Designing a nanobody against the urease accessory protein UreE

The starting design was a 125-residue nanobody, modelled against a loop-and-strand surface of UreE from Cyanophyceae.

Target: MVVLTRRLAPDSQAAVIGILPLTADERTRSRYRHDLPDGSVVFLQLPRGTVLQDGDLLQADDGQQLRVSAKPEPVLTVTAATPLALMLATYHLGNRHVPLEVTDHYLRLAPDSVLQAMLVEQLQVQVKEEMAPFCPQAGAYQHHAHTHDDHRHDHHHHH

Starting nanobody: QVQLVESGGGSVQAGGSLRLSCAASGYDYSMPNMGWFRQAPGKEREGVAALLTGGGKTYYADSVKGRFTVSLDNAKNTVYLQMNSLKPEDTALYYCAAVWILLGSVLSTGAWNYWGQGTQVTVSA

Predicted starting complex, target first:
Amino acid sequence: MVVLTRRLAPDSQAAVIGILPLTADERTRSRYRHDLPDGSVVFLQLPRGTVLQDGDLLQADDGQQLRVSAKPEPVLTVTAATPLALMLATYHLGNRHVPLEVTDHYLRLAPDSVLQAMLVEQLQVQVKEEMAPFCPQAGAYQHHAHTHDDHRHDHHHHH
Amino acid sequence: QVQLVESGGGSVQAGGSLRLSCAASGYDYSMPNMGWFRQAPGKEREGVAALLTGGGKTYYADSVKGRFTVSLDNAKNTVYLQMNSLKPEDTALYYCAAVWILLGSVLSTGAWNYWGQGTQVTVSA
């Protein structure tokens, strides 16, 4: 059992005792139990609100370190014939508050049959179902999360 | 289930070379840390070499340092042990071992969770 309490910036030279592959959702969980294939258990006890990135180091109190990797997971990979078509897809997905990996060549999102149909049929972009690392963009709106967000804890302060 | 399959064992004269392979499969996860151990008749299993796959750091028993090289083909989920300048004392059953989180001494059998069935290496004088 390993308890990880600190996040450190990537260092390719670090002597790590293992790799912790985490999906995009798992990388947002600052307090989390992760079970490995050999039955060993890793606990994350990071400062609340810590979001892990591919390549980050996690450190235990005894100084031992693990490296975070983005675990390949089911995704939809979106490509388009023109940059404008990809930009329009980005706009429509963003307008729906979809967690989205954005690059100049492709978009990625979690599998969703409704969004896939919209992308293919209405926006006429190409969509491939595949297993890949998923690194959604940190959004400006996530920093300014509204009252309709799932994080209702903060709203009770104002009364 | 995690499976480790060794191959490449055989007989060779002293001073010769062999390359062992260990193919890892049966998991939906990153490749684990990989190690090579050996057991001669009447002796305890001992650590030979290891590779921490997260950073590529390698470890060797003093008795094989400079003669043996561990390496990884990540695309094939396969670790190799290149054994050069072989001696009769290298004769043993060689085991591949795996663990995702390596706690304790890297070349200690107790630090490793999965084991292959072994491949025999015999070095004649």

Numbering runs sequentially along each chain and follows no antibody scheme. All structures and binding effects here were computed, and experiments would be needed to confirm them.

The nanobody's CDR3 made the most extensive contact. I101 sat among the target's I17, L36, V42 and L66, L102 paired backbone to backbone with target I17, and L103 touched target V2. W100, N113 and Y114 gathered around the target's L36–D38 stretch. In CDR1, Y29 lay against target P21, H34, L36 and P37, while N33 hydrogen-bonded to the backbone of target I17. In CDR2, the backbone of G54 bonded to target R67.

Each candidate was made from, and compared with, the best design so far, called the template. Edits always refer to nanobody residues.

Candidate 1. The W100Q/L103R variant's affinity was estimated to be higher than that of the starting design. In CDR3, Q100 gave up tryptophan's contact with target P37, but stayed against L36 and D38 and added a hydrogen bond to the D38 backbone. R103 kept leucine's contact with target V2 and reached further, forming a salt bridge with D62 and a hydrogen bond to Q64. Polar side chains plausibly suited these polar neighbours, though neither edit could be credited alone. Both entered the template.

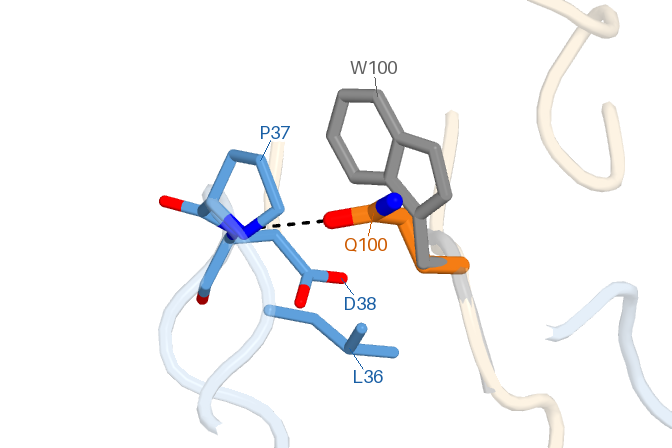
W100Q beside target L36, P37 and D38, with the old side chain in gray, the new one in orange and the target in blue. Here and below, any dashes link polar atoms that lie close in one sampled model; the text follows the consensus of the predictions, so the two can differ.

Candidate 2. The Y29F variant was predicted to bind about as well as the template. By now this CDR1 tyrosine rested against target P21, K71 and P72, and phenylalanine met the same residues. Aromatic faces stack well on proline rings, so the ring probably mattered more than its hydroxyl. The template kept Y29.

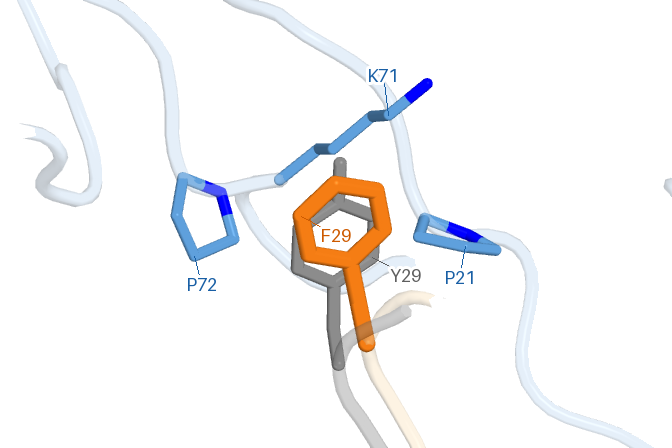
Y29F with target P21, K71 and P72.

Candidate 3. When I101W was introduced, the modelled complex was much weaker. Isoleucine had occupied a largely nonpolar patch formed by target I17, G18, L36, S40, V42 and L66. Tryptophan left I17, reached V2 and L20, and bonded to the I19 backbone, while the nanobody's Q100 lost its hydrogen bonds to target D38 and its contact with L36. The double ring may have been too bulky for the site, and I101 stayed.

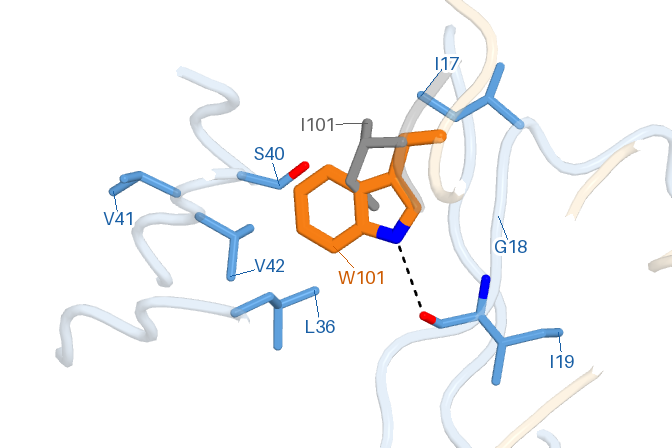
I101W among target I17, G18, I19, L36, S40, V41 and V42.

Candidate 4. In the presence of I101Y, predicted binding appeared unaffected. Tyrosine kept target G18, L36 and L66, let go of I17, S40 and V42, and hydrogen-bonded to the I19 backbone. The nanobody's Q100 lost the same interactions as with tryptophan, so that loss alone could not explain the previous result. A single ring apparently fitted where a double ring did not, but brought no advantage and was not adopted.

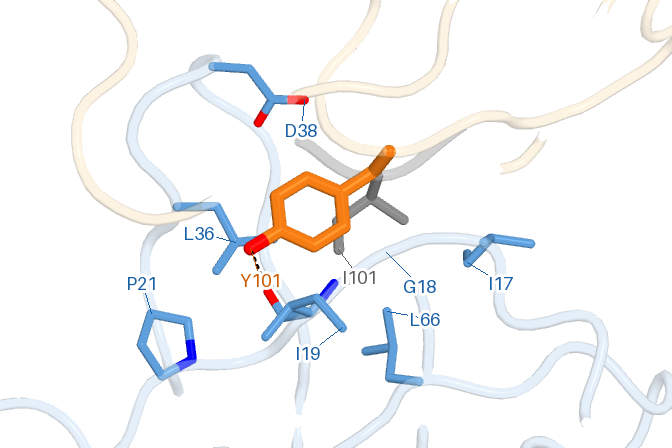
I101Y among target I17, G18, I19, P21, L36, D38 and L66.

Candidate 5. With N113Y in place, computed binding rose. The CDR3 asparagine had hydrogen-bonded to both the side chain and the backbone of target D38, whereas tyrosine simply lay against that residue. Elsewhere, the nanobody's K57 gained contact with target A15, and Y114 lost its bond to the backbone of target P37. These contacts did not readily explain the gain, although exposed hydrogen bonds often contribute little because water competes for them. N113Y joined the template.

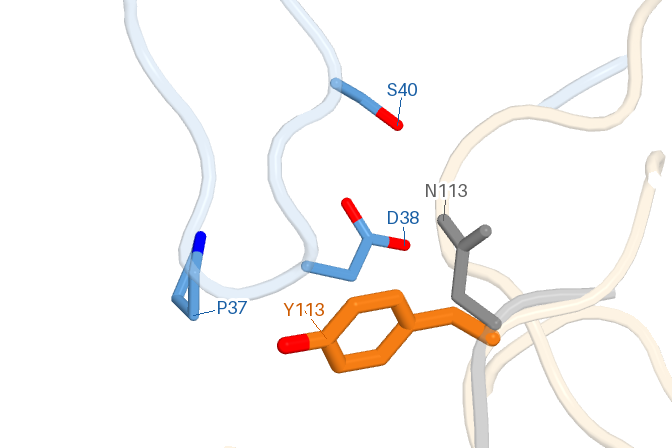
N113Y near target P37, D38 and S40.

Candidate 6. The N33I variant's affinity was estimated to be lower than the template's. The CDR1 asparagine had bonded to the backbone of target I17. Isoleucine touched that residue but had no polar group to offer, and the bond between nanobody G54 and target R67 also disappeared. Nonpolar contact seemed a poor substitute for satisfying an exposed backbone, and N33 was retained.

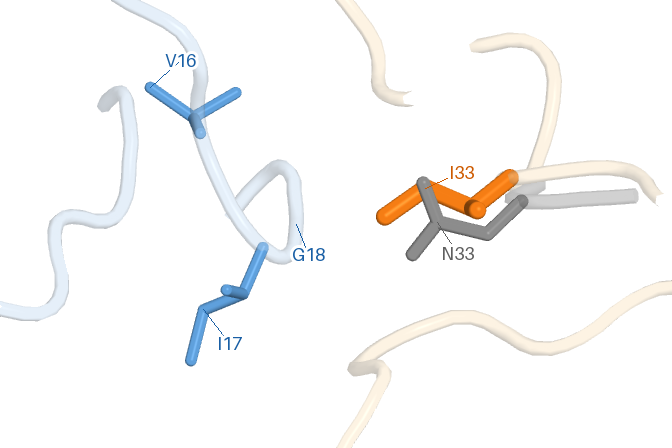
N33I alongside target V16, I17 and G18.

Candidate 7. The R103F variant was expected to bind worse than the template. Phenylalanine lay against target M1 and V2, but lost arginine's contact with I17, its salt bridge with D62 and its hydrogen bond to Q64. The nanobody's G54 also switched its backbone bond from target R67 to V16. A long, charged side chain probably served this mixed surface better than a ring, and R103 remained.

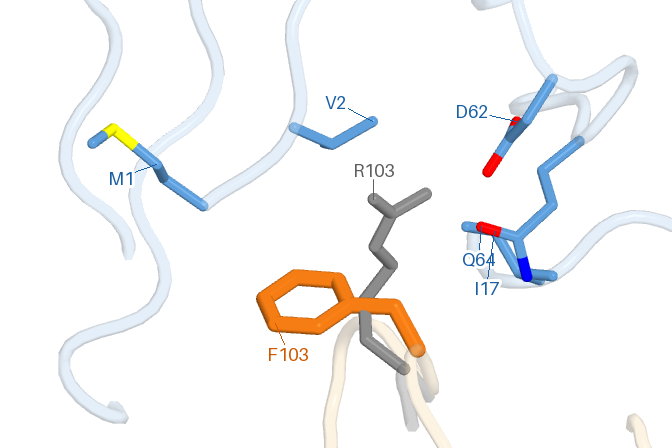
R103F with target M1, V2, I17, D62 and Q64.

Candidate 8. When K57Y/Y113I was introduced, the predicted complex was essentially no different in strength. In CDR2, Y57 kept lysine's contact with target A15, and also touched Q13 and bonded to its backbone. I113 rested against target D38 as tyrosine had. Either both edits were nearly neutral or their effects cancelled, and neither was carried forward.

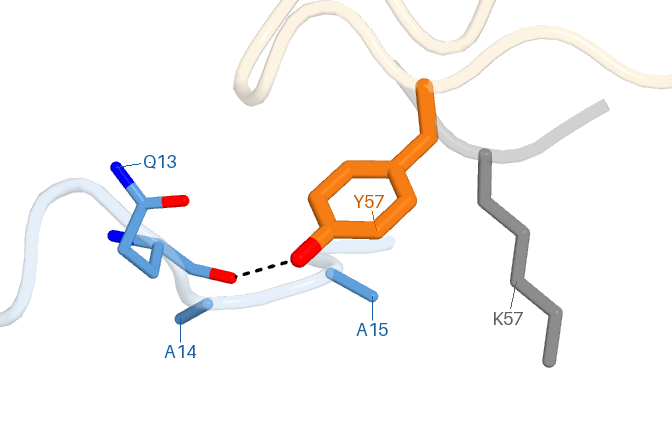
K57Y beside target Q13, A14 and A15.

Candidate 9. In the presence of Y29H/R103N, modelled binding appeared greatly diminished, and the nanobody adopted a different pose. Y29 had lain against target P21 and P72, but histidine found no lasting partner. N103 ended up at target P21, having lost arginine's interactions with V2, I17, D62 and Q64. Two anchors had probably been disturbed at once, so the blame could not be divided. Both edits were dropped.

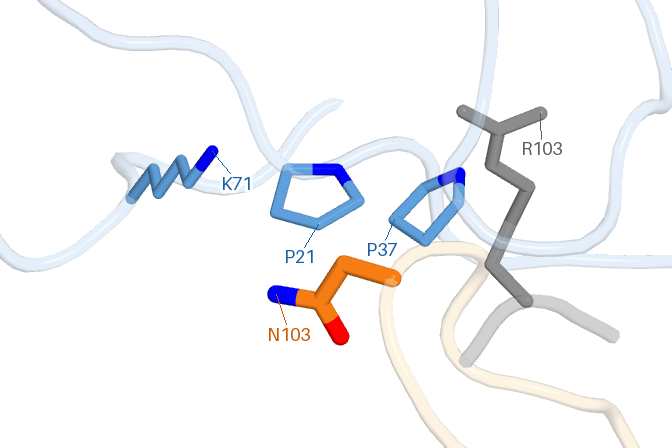
R103N with target P21, P37 and K71, the earlier nanobody overlaid on the variant's pose.

Candidate 10. With L52F in place, predicted binding stayed level. The CDR2 leucine had only grazed target V16 and I17, and phenylalanine made firmer contact with I17. Meanwhile, the nanobody's R103 gained a bond to the backbone of target M1, and K57 lost target A15. The position seemed to have room for a larger nonpolar group without rewarding it, so L52 stayed.

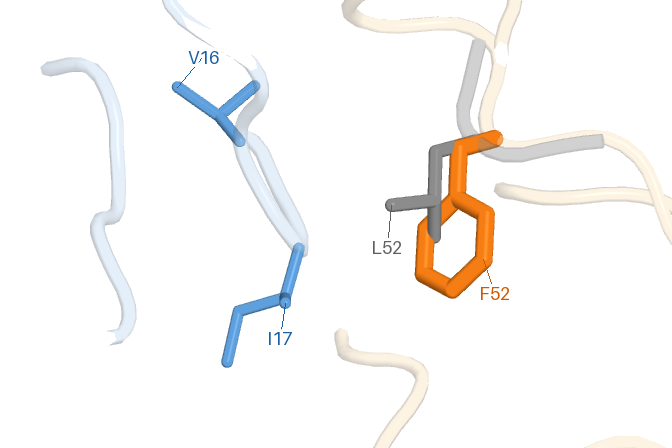
L52F next to target V16 and I17.

Candidate 11. The N33T variant's affinity was estimated to be far below the template's. Threonine hardly reached target I17 and did not reproduce asparagine's bond to its backbone. Nanobody T53 gained contact with target I19, while G54 again lost its bond to R67. Taken with N33I, this suggested that polarity alone was insufficient, and that the site favored asparagine's reach and amide geometry. The edit was discarded.

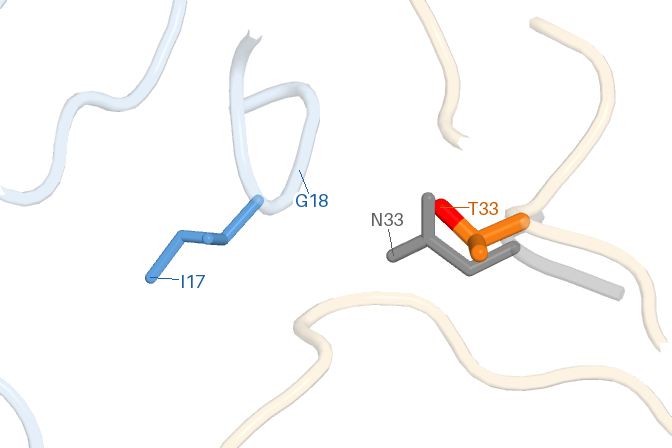
N33T near target I17 and G18.

Candidate 12. The Y29W/G55R variant was predicted to bind much worse. Tryptophan kept tyrosine's partners, target P21 and P72, and added I19 and S69. In CDR2, G55 had merely brushed target A14 and V16, whereas arginine touched and hydrogen-bonded to Q13. Nanobody K57 lost target A15. The contacts did not explain so large a drop, though an oversized ring or the loss of a flexible glycine might have strained a loop. Neither edit was kept.

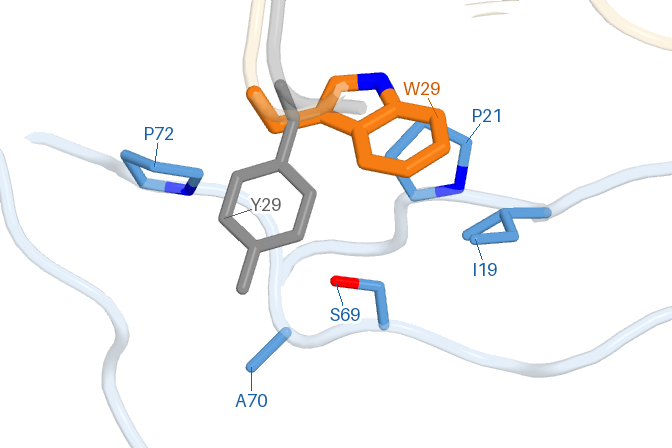
Y29W among target I19, P21, S69, A70 and P72.

Candidate 13. When Y29L was introduced, the computed complex was far weaker. Tyrosine had rested on target P21 and P72, but with leucine the nanobody could not be placed reliably, so no new contacts could be read. Since phenylalanine had been tolerated, the likely requirement was a flat aromatic ring, beyond simple hydrophobicity. Y29 remained.

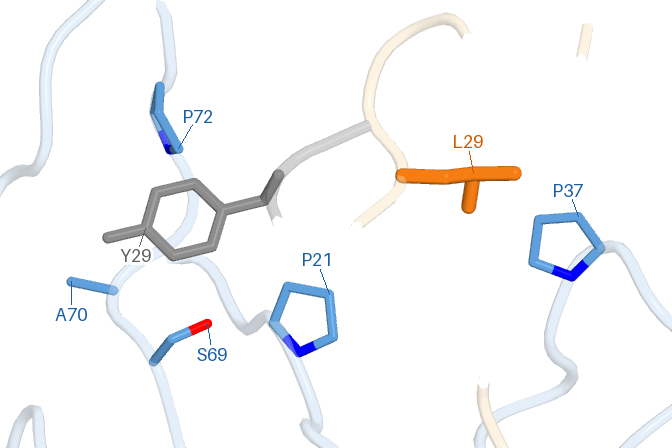
Y29L with target P21, P37, S69, A70 and P72, the variant overlaid on the earlier design's pose.

Candidate 14. In the presence of S30A/L102F, predicted binding appeared diminished. In CDR1, alanine settled against target I19, which serine had only skimmed. In CDR3, F102 preserved leucine's backbone pairing with target I17 and added side-chain contact there. The extra contact offered no explanation for the decline, which could have come from either edit. The template was unchanged.

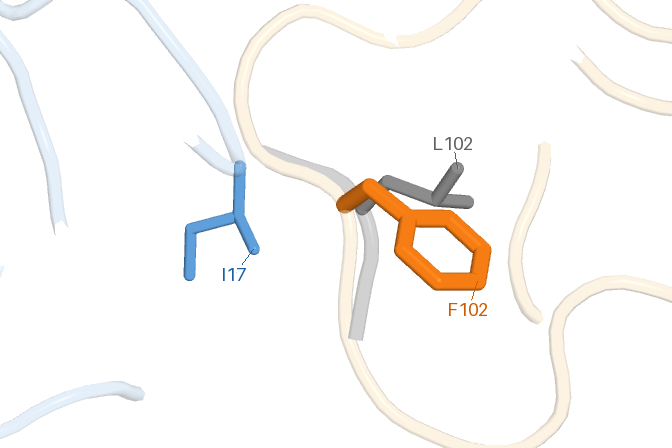
L102F beside target I17.

Candidate 15. With Y29L/N33D in place, modelled binding fell steeply, and again no trustworthy pose emerged. The edits removed both the ring lying on target P21 and P72 and the amide bonded to the I17 backbone. Y29L had been similarly damaging alone, so little could be learned about aspartate at position 33. Both were set aside.

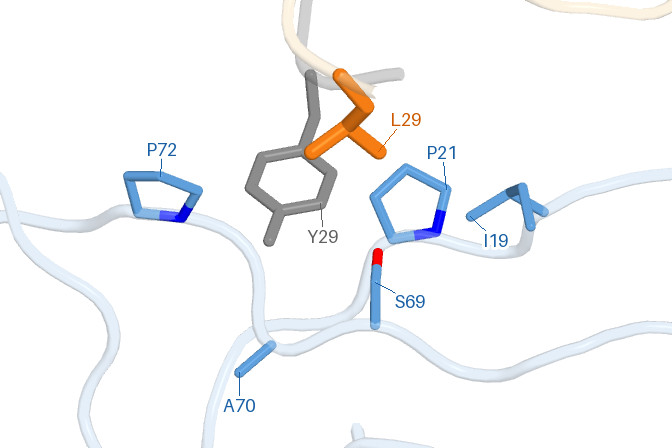
Y29L with target I19, P21, S69, A70 and P72, the variant superposed on the earlier design's pose.

Candidate 16. The Y113P variant's affinity was estimated to be close to the template's. Proline lost tyrosine's contact with target D38 and made no steady replacement. However, nanobody V2 now touched target D38, and nanobody D28 met target P37 and formed a salt bridge with K71. These may have compensated, or the earlier gain at position 113 may have owed more to removing asparagine than to adding a ring. Y113 stayed.

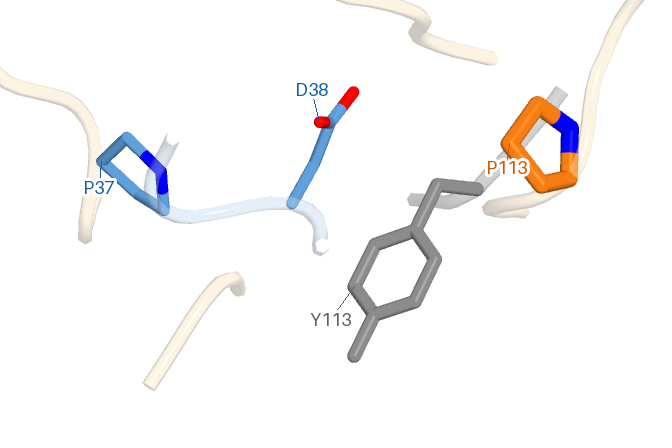
Y113P near target P37 and D38.

Candidate 17. The G54Y variant was predicted to bind better than the template. The CDR2 glycine had offered only a backbone bond to target R67. Tyrosine instead paired its backbone with target V16 and lay against V16 and I19, while contact with target A15 passed from nanobody K57 to L52. Covering this nonpolar surface probably outweighed the lost bond, and the edit was adopted.

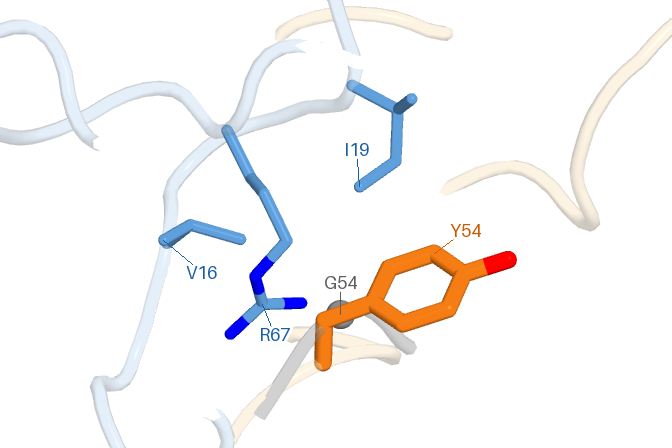
G54Y with target V16, I19 and R67.

That candidate was the best design overall. It carried G54Y, W100Q, L103R and N113Y, had a confidently modelled interface, and was predicted to bind far better than the starting nanobody.

Final nanobody: QVQLVESGGGSVQAGGSLRLSCAASGYDYSMPNMGWFRQAPGKEREGVAALLTYGGKTYYADSVKGRFTVSLDNAKNTVYLQMNSLKPEDTALYYCAAVQILRGSVLSTGAWYYWGQGTQVTVSA

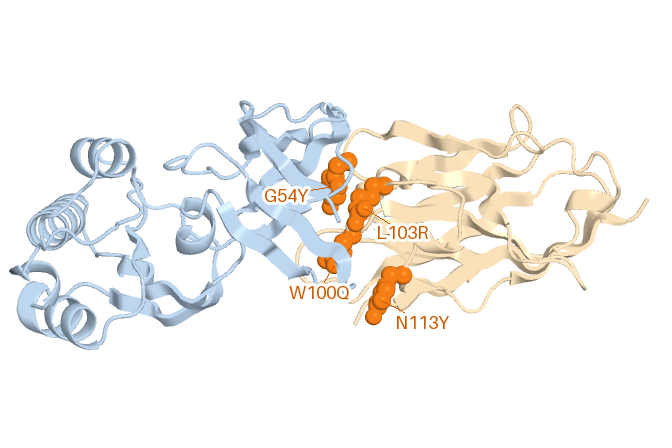
The final complex, with the target in pale blue, the nanobody in pale orange and side chains that differ from the start as orange spheres.

On this target, the predictions favored gripping the V16–I19 stretch through both its backbone and its side chains. That meant asparagine at nanobody position 33 and the backbone of L102 bonding to target I17, with tyrosine at 54 covering V16 and I19. Position 29 needed a tyrosine or phenylalanine ring against target P21 and P72. At 101, isoleucine suited the nonpolar patch around target L36 and L66, and tyrosine was tolerated.

Glutamine at 100, beside target D38, and arginine at 103 were favored as a pair. Arginine also did better than phenylalanine, although in the final model it kept only its contact with target V2, so its salt bridge should not be relied on. At 113, tyrosine was preferred to asparagine, but the position accepted quite different side chains, as did 52 within the narrow range tried.

The predictions argued against leucine at 29, isoleucine or threonine at 33, tryptophan at 101 and phenylalanine at 103. Y29H/R103N, Y29W/G55R and S30A/L102F were disfavored as combinations. Added bulk or added contact was not, by itself, a dependable route to stronger predicted binding.